# Fitting a minibinder to a GreA/GreB elongation factor

A proline sits in a loop at the edge of this binding site, offering a small, rigid, nonpolar ring to its neighbors. It belongs to the target, a GreA/GreB family elongation factor from a Bacillota bacterium, which is paired here with a 64-residue, three-helix minibinder. Every structure below is a computed model of the pair, and every outcome is a prediction drawn from such models rather than a measurement.

Target sequence: MTSEVRQSDTIFTSLGRQLAEIEAGKRKLLEQYFPEPSQERDAFEALLDKYIRQLAGLLQGSKEQKHAVNSEVPFVTIGSAVEVVETEANEIYRYRIVNPENVNPGAGDISYLSPVGKSLLLKKVGDEVVVKAPGGVFRYRIKAIEWADAV

Starting binder: MKLDLKGLSKEEREKVKEIIEAWLFGGYKAAKKVVDEIIKEREKYGEYALYFYKELLKILKEIQ

Co-folded model of the target and the binder:
């Protein structure tokens, strides 16, 4: 039996793997990106804890959605593609939420650790986000969320 | 903070925008990359602009 070929990856299989990796590696992620105690480290840890809870809840509830077979996910995850409207200019953008090491600007990649990426994580279609930066405020409204396997 | 945009030319302000946009979408590492490239071509920039970009980078690191 040549069973080294994985079972077909599904969105939920991929998210389950991601959850396990984040749970097991949370301390290393904190040390890698925020090696010193800080409010930013605490905020990142809180974000990861919330993400873990929301992702776990999604995976636990997914058994009741066995007929929904498409690329849609109910909230922004790492690996999602997100379509947004930048509301001041009324311009539509498509972003992929990726690990910081995998950002390819030509593909519309944004780091989940970046200000925009953090603000979008866990948000749902219809949500508005406000990102404050030196010199300005950026406002987005989420139009669509798809799984893009963009890790 | 001690940074004043009025001390920058329009071209120098466009680089400020580029640094901030890199930070917004790629985080501190991306912003640092932009500033590092500016420093490689430092003769194209005024002394205040170079100071501005370096201080901006420090601010972006703190609020990441």
């Amino acid at each position: 039996m040549t069973s080294e070929v994985r079972q077909s990856d599904t969105i939920f299989t991929s998210l389950g793997r991601q959850l396990a990796e984040i749970e097991a590696g949370k301390r290393k992620l904190l040390e890698q990106y925020f090696p010193e105690p800080s409010q930013e480290r605490d905020a990142f840890e809180a974000l990861l804890d919330k993400y873990i809870r929301q992702l776990a809840g999604l995976l636990q509830g997914s058994k009741e959605q066995k007929h929904a077979v498409n690329s849609e996910v109910p909230f922004v995850t790492i690996g999602s593609a997100v379509e947004v409207v930048e509301t001041e200019a009324n311009e539509i953008y498509r972003y992929r939420i990726v690990n910081p090491e995998n950002v390819n600007p030509g593909a519309g990649d944004i780091s989940y650790l970046s200000p925009v990426g953090k603000s979008l994580l866990l948000k749902k279609v219809g949500d508005e986000v406000v990102v404050k930066a030196p010199g300005g405020v950026f406002r987005y409204r989420i139009k669509a969320i798809e799984w893009a396997d963009a890790v | 903070m001690k940074l004043d945009l009025k001390g920058l030319s329009k071209e120098e302000r466009e680089k400020v925008k580029e640094i901030i946009e890199a930070w917004l979408f790629g985080g501190y590492k991306a912003a640092k990359k932009v500033v590092d490239e500016i420093i490689k071509e430092r003769e194209k920039y005024g002394e205040y602009a170079l100071y501005f970009y370096k201080e901006l980078l420090k601010i972006l690191k703190e609020i990441q």

In the starting model, binder W23, L24 and F25, at the end of helix 1, meet a largely hydrophobic target surface that includes Y95, I110, P115, V116, A133 and F138. From helix 3, binder L56, L60 and I63 gather around the target's proline, P134, while the terminal Q64 rests on target F34.

Each trial makes script-chosen substitutions in the parent sequence, meaning the best design so far, and is judged against it.

## Helix 3 and the proline loop

Trial 1. What do E62K and I63M do near the end of helix 3?

Result: The pair is predicted to stabilize the complex. Where I63 meets only target P134, M63 lies along K132, A133 and P134, plausibly because methionine is longer and more flexible. Position 62 grazes target E40 before and after, though lysine may suit that acidic neighbor better than glutamate. Either substitution could be responsible, and both enter the parent sequence.

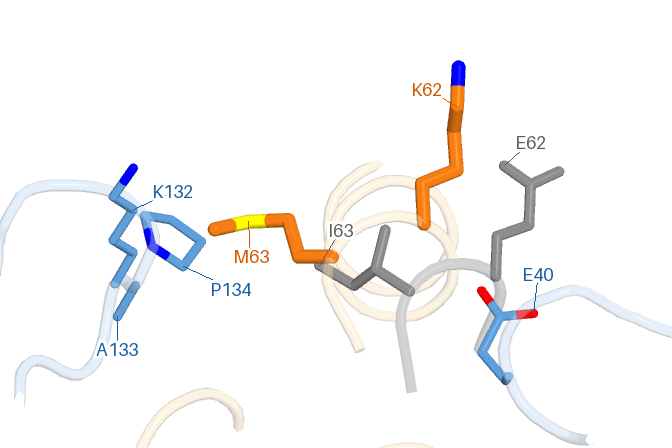
I63M and E62K beside target E40, K132, A133 and P134, with old side chains in gray, new ones in orange and target residues in blue. Throughout, dashed lines are the polar contacts of just the one model drawn; the text counts only contacts that most of the models share.

## The end of helix 1 and its neighbors

Trial 2. How does W23S in helix 1 fare?

Result: It is predicted to be strongly deleterious, and W23 stays. The tryptophan rests against target P115 and A133, whereas the serine variant cannot be placed reliably on the target at all. The broad indole ring probably bridges two target segments that a small polar side chain cannot span.

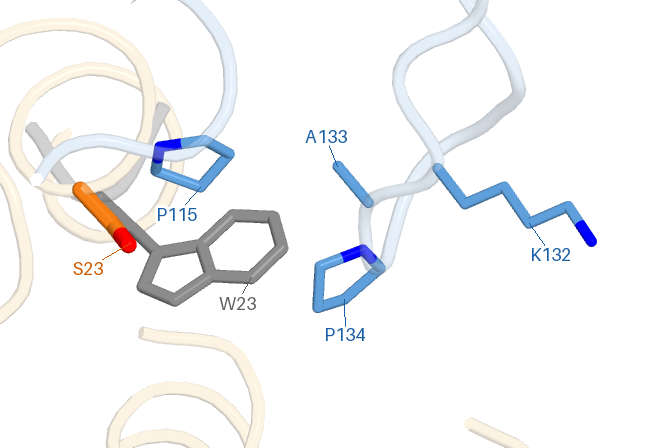
W23S with target P115, K132, A133 and P134.

Trial 3. What about F25I in helix 1, with Q64A at the C-terminus?

Result: The variant underperforms in silico and is set aside. F25 nestles against target Y95, I110 and V116, and its backbone hydrogen-bonds to S114 and the backbone of S111. Isoleucine loses V116 and the S111 bond, while binder L24 loses its bond to target S114 and M63 leaves target K132. A64 gains a backbone hydrogen bond to target K118, which Q64 only brushes. A shorter, beta-branched residue at 25 may seat the helix end poorly, although its effect is not isolated.

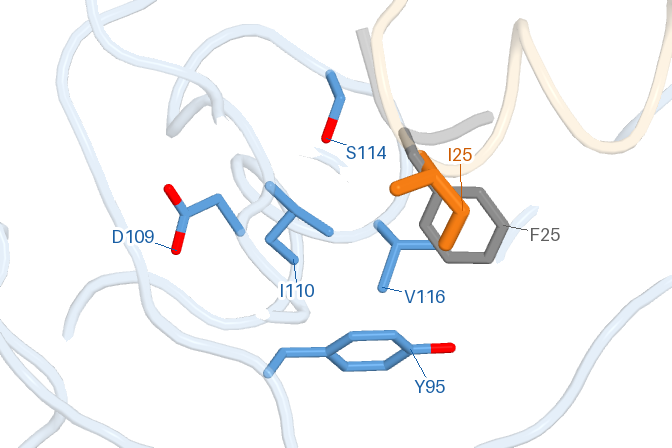
F25I with target Y95, D109, I110, S114 and V116.

Trial 4. What happens with F25L and, in helix 3, L56I?

Result: This is expected to be a weaker binder, so the parent sequence stands. L25 keeps the packing partners and hydrogen bonds of phenylalanine, but I56 loses the hold of L56 on target P134, and M63 slips off target K132. The cost could come from the missing aromatic ring, the looser fit at the proline, or both.

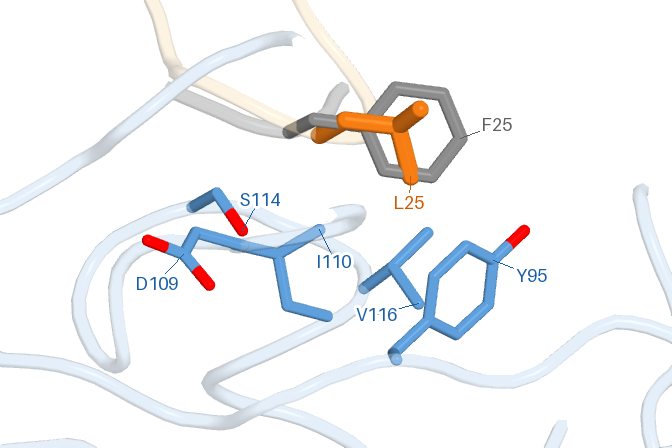
F25L with target Y95, D109, I110, S114 and V116.

Trial 5. How do I20T in helix 1 and L56F compare with the parent sequence?

Result: They are predicted to be neutral and are not kept. F56 leans on target P134 as leucine does, suggesting room for either nonpolar side chain. Binder position 20 trades a glancing contact with target P134 for one with A133, and M63 loses target K132.

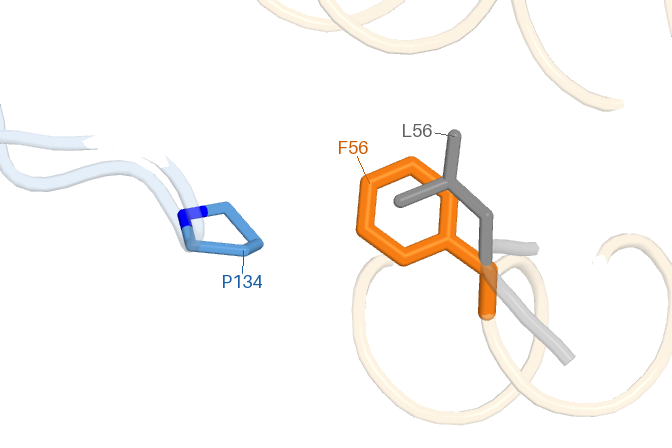
L56F beside target P134.

Trial 6. What comes of combining F25Y, G27P, L60V and Q64P?

Result: The set is predicted to destabilize the complex severely and is discarded. In the parent sequence, F25 occupies its hydrophobic patch, the loop residue G27 skims target S114 and P115, L60 touches target P134, and Q64 brushes target E40 and K118. The variant has no dependable bound arrangement to compare. A buried tyrosine hydroxyl or a proline that distorts the loop could each do harm, but no single substitution can be blamed.

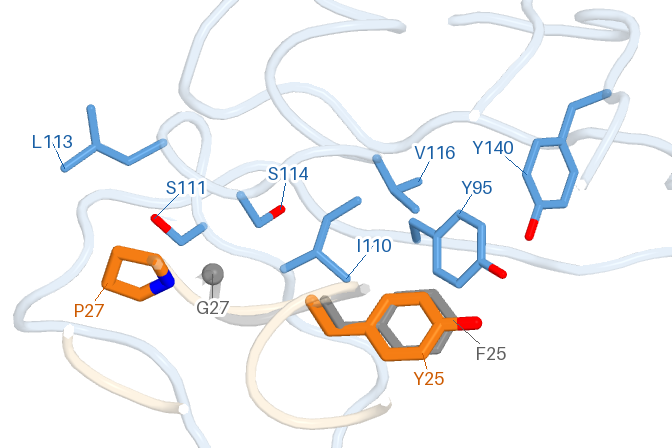
F25Y and G27P among target residues including Y95, I110, S111, S114 and V116.

Trial 7. What if L24A in helix 1 accompanies L56I?

Result: The variant ties with the parent sequence in silico and is not adopted. A24 keeps the backbone hydrogen bonds to target S114 and V116 and still touches F138, though it stops packing against V116. I56 only grazes target P134, and M63 loses target K132. Meanwhile binder I20 and F25 both pick up target F138, which may compensate for the smaller side chain.

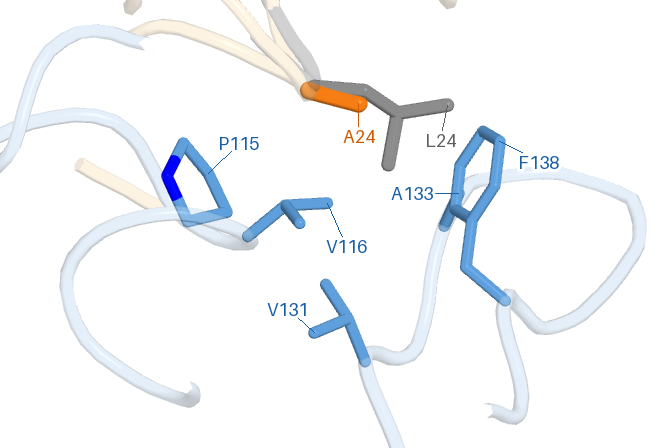
L24A with target P115, V116, V131, A133 and F138.

Trial 8. How do G27N, in the loop after helix 1, and K62H play out?

Result: They are expected to hurt badly, and neither is retained. The light contacts of G27 with target S114 and P115 disappear, as does that of K62 with target E40. Binder F25 also loses its backbone bond to target S114, and M63 its contact with target K132. Glycine may allow a close turn that positions F25, although K62H could contribute too.

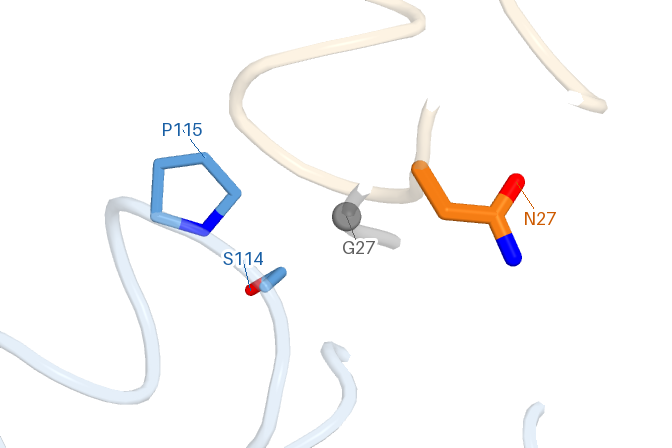
G27N beside target S114 and P115.

## The rim of the interface and beyond

Trial 9. What does E11L do, earlier in helix 1?

Result: It is predicted to be neutral, so E11 remains. Neither side chain makes lasting contact with the target. Binder M63 loses target K132 here as well, which suggests that this particular contact matters little.

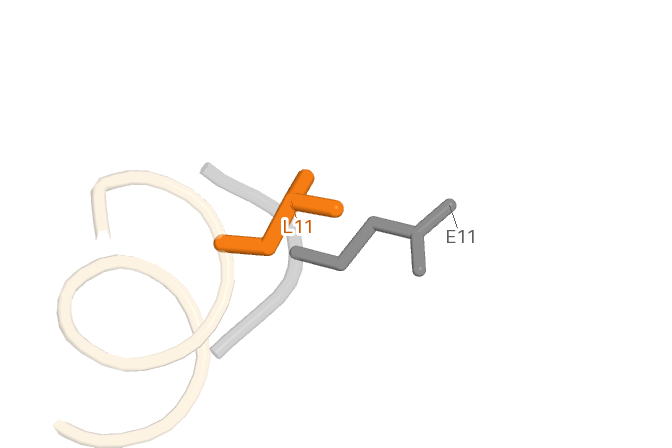
E11L, with no target residue close enough to draw.

Trial 10. And K29H in helix 2?

Result: This substitution is predicted to be beneficial and joins the parent sequence. K29 has no settled partner on the target, while H29 lies against target Y33. A compact, flat imidazole likely fits an aromatic neighbor better than a mobile lysine does here. As the only substitution, it earns the credit.

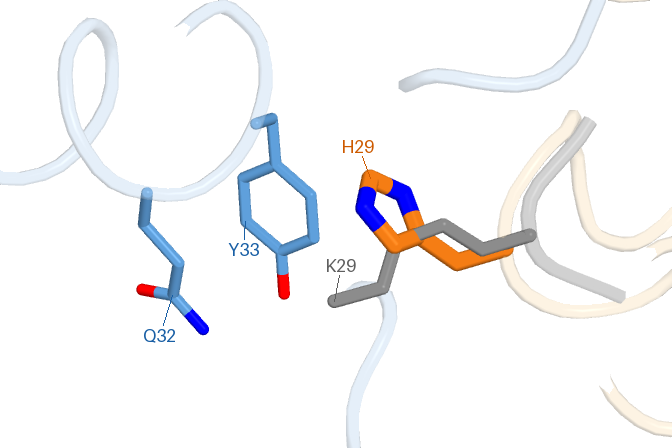
K29H beside target Q32 and Y33.

Trial 11. What follows from K6S in the N-terminal loop, I19L and E21D in helix 1, and E55N in helix 3?

Result: The combination outperforms the parent sequence in silico, and all four are carried forward. None of these positions engages the target steadily, before or after. Elsewhere, binder M1 gains a backbone-to-backbone hydrogen bond with target G135, and L3 settles onto target P134. The effect appears indirect, perhaps a repositioning of the N-terminus, and cannot be assigned to one substitution.

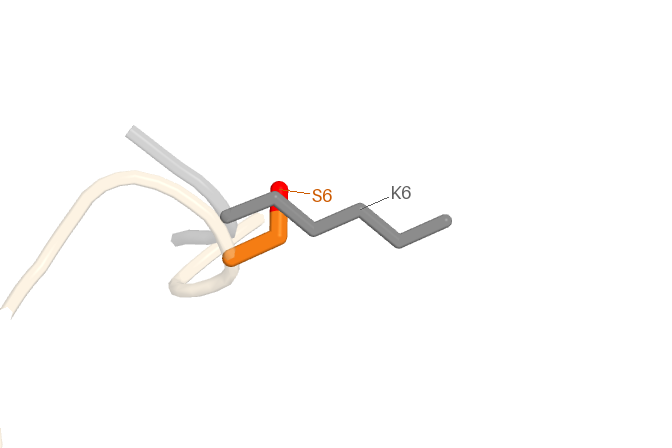
K6S, with no target residue near enough to show.

Trial 12. How does E11L behave alongside E47K in helix 3?

Result: The pair is expected neither to help nor to hurt, and is left out. Both positions stay clear of the target, which probably explains why removing their negative charges makes so little difference.

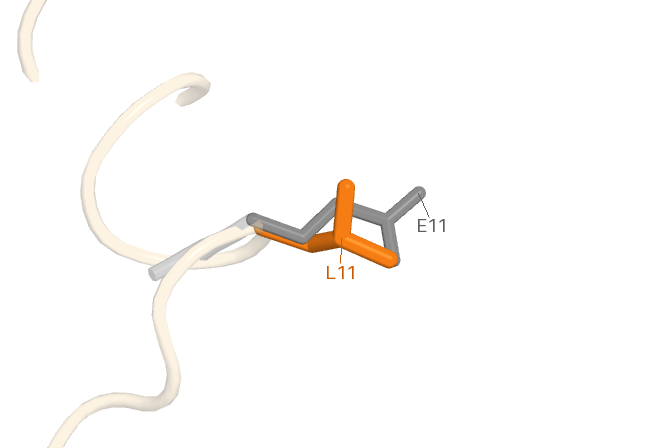
E11L, with no target residue within drawing range.

## Around the proline loop and the hydrophobic patch

Trial 13. What do M1A at the N-terminus and I59F, K62R and M63Q in helix 3 do together?

Result: They are predicted to destabilize the complex and are dropped. M1 presses on target P134 and bonds to G135, but A1 merely skims both. Q63 gives up the contacts of methionine with target K132, A133 and P134. F59 meets P134 more fully than I59 does, and R62 remains a marginal neighbor of target E40. Losing both methionines seems to outweigh whatever the new ring adds.

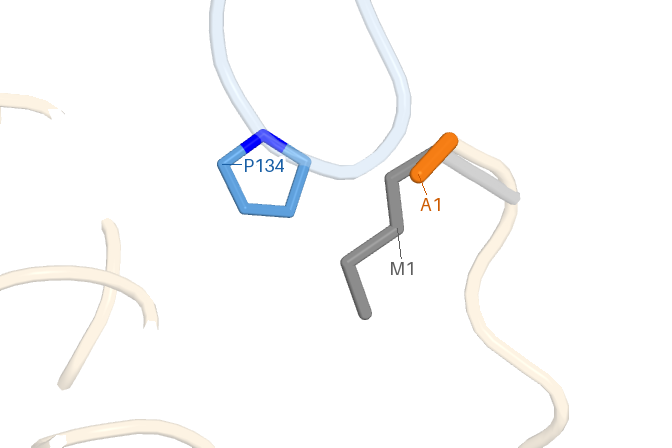
M1A beside target P134.

Trial 14. What is the effect of the charge reversal E37K in helix 2?

Result: Predicted binding is essentially unchanged, and E37 stays. Neither glutamate nor lysine finds a steady target partner from this position.

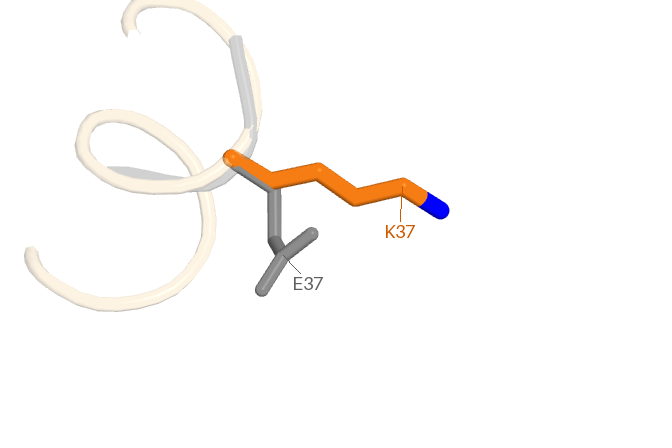
E37K, with no target residue close enough to draw.

Trial 15. How does L24T fare on its own?

Result: It underperforms in silico, so leucine remains. T24 preserves the backbone bonds to target S114 and V116 and the contact with F138, but its packing shifts from V116 to A133. Its neighbors adjust: W23 trades target A133 for P134, I20 gains target P134, and F25 gains target F138. Binder M1 loses its bond to target G135, and L3 leaves the proline. Since alanine is tolerated in trial 7, albeit in another background, polarity or beta-branching is a likelier cause than size.

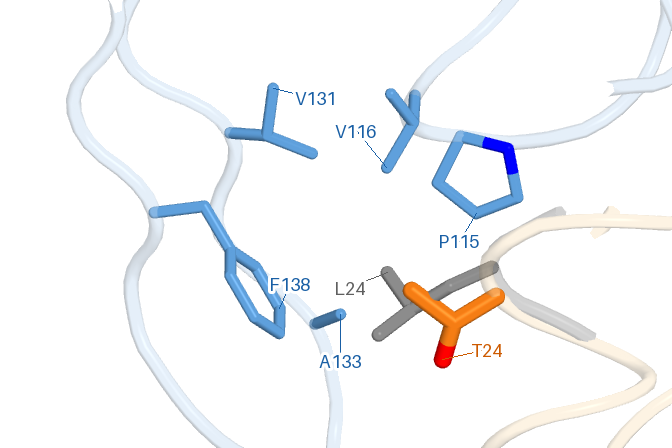
L24T with target P115, V116, V131, A133 and F138.

Trial 16. What does F25L do with no accompanying substitution?

Result: It is predicted to be deleterious, and F25 is retained. Leucine still touches target Y95, I110 and V116 and keeps the bonds to S111 and S114, so the contacts alone do not explain the outcome. Phenylalanine may simply cover the same partners more fully with its larger, flatter face.

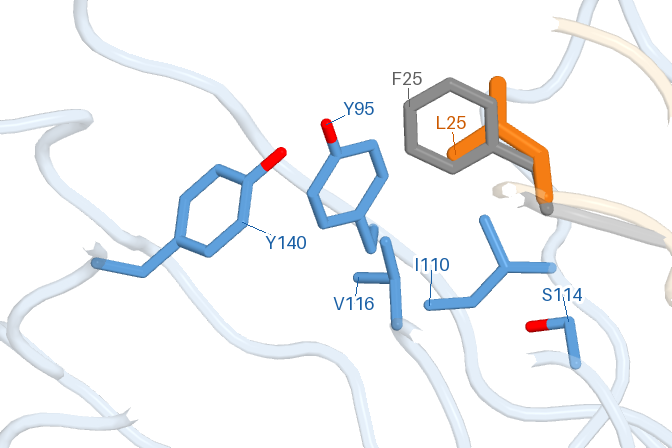
F25L with target Y95, I110, S114, V116 and Y140.

## Helix 2 and the outer surface

Trial 17. What happens when A30E joins E37K in helix 2?

Result: The variant performs on a par with the parent sequence in silico and is passed over. E30 just reaches target P100, where alanine has no steady contact, and position 37 stays unengaged. A proline offers glutamate no complementary charge, so there is probably little to gain.

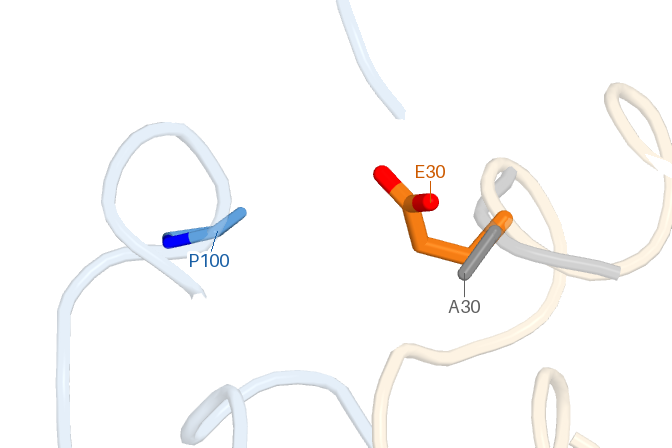
A30E beside target P100.

Trial 18. What about E11L together with I39M in helix 2?

Result: The pair is predicted to be neutral and is not carried forward. Neither position holds a contact with the target in either version, so the new nonpolar side chains apparently have nothing there to cover.

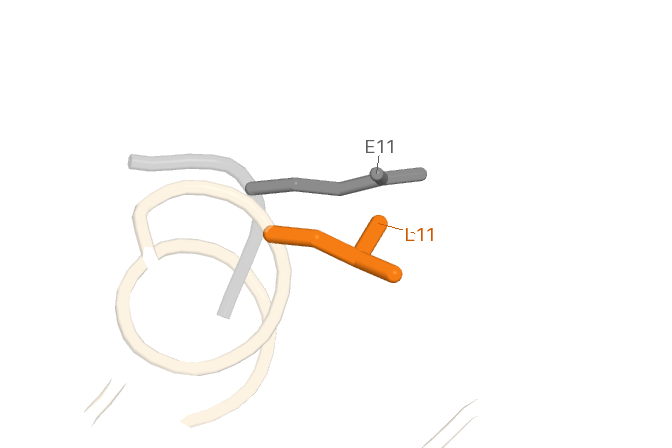
E11L, with no target residue near enough to show.

Trial 19. How do S6K, H29E, E47P and K62E fare together?

Result: This variant is expected to be a weaker binder, and the parent sequence stands. E29 loses the contact that histidine makes with target Y33, and E62 returns a negative charge to the vicinity of target E40. Positions 6 and 47 remain off the interface, though proline could disturb helix 3. Binder M1 also loses its bond to target G135. Any of these changes may contribute.

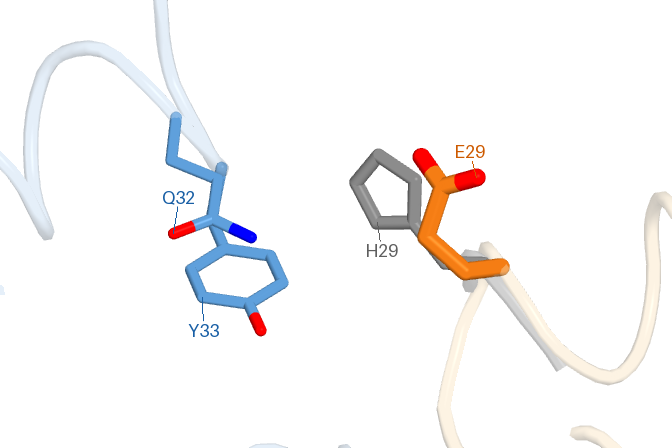
H29E beside target Q32 and Y33.

## The whole interface

The best design overall is the one from trial 11, carrying K6S, I19L, E21D, K29H, E55N, E62K and I63M. It far outperforms the starting binder in silico, and its interface is modeled with confidence.

Final binder: MKLDLSGLSKEEREKVKELIDAWLFGGYHAAKKVVDEIIKEREKYGEYALYFYKNLLKILKKMQ

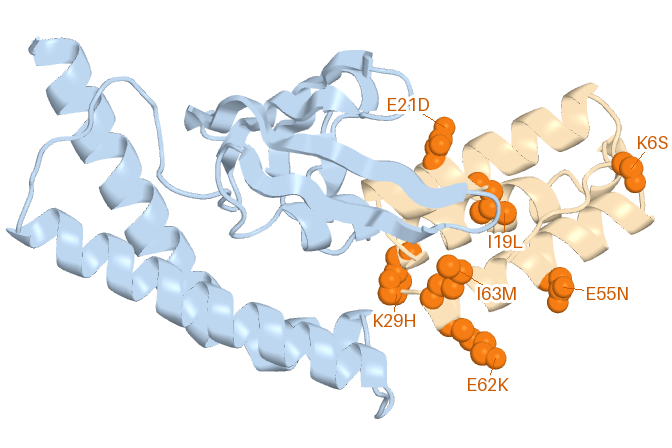
The final complex, with the target in pale blue, the binder in pale orange and side chains that differ from the start as orange spheres.

The predictions favor a hydrophobic anchor at the end of binder helix 1: tryptophan at 23 across target P115 and A133, phenylalanine at 25 against target Y95, I110 and V116, and a nonpolar residue at 24, where leucine serves and alanine appears tolerable. The backbone of this stretch hydrogen-bonds to target S111, S114 and V116, probably aided by glycine at binder position 27.

Around target P134, the favored design builds a nonpolar collar from M1, L3, L56, L60 and M63, with a backbone bond from M1 to target G135. Histidine at 29 extends the interface to target Y33. Lysine at 62 may suit target E40, though it is never tested alone, while charge at binder positions 11, 37 and 47 seems to matter little.

The predictions argue against a small polar residue at 23, threonine at 24 and an aliphatic replacement at 25. Less certainly, because those substitutions come in groups, they also discourage replacing G27, introducing prolines and stripping the methionines from around the target's proline.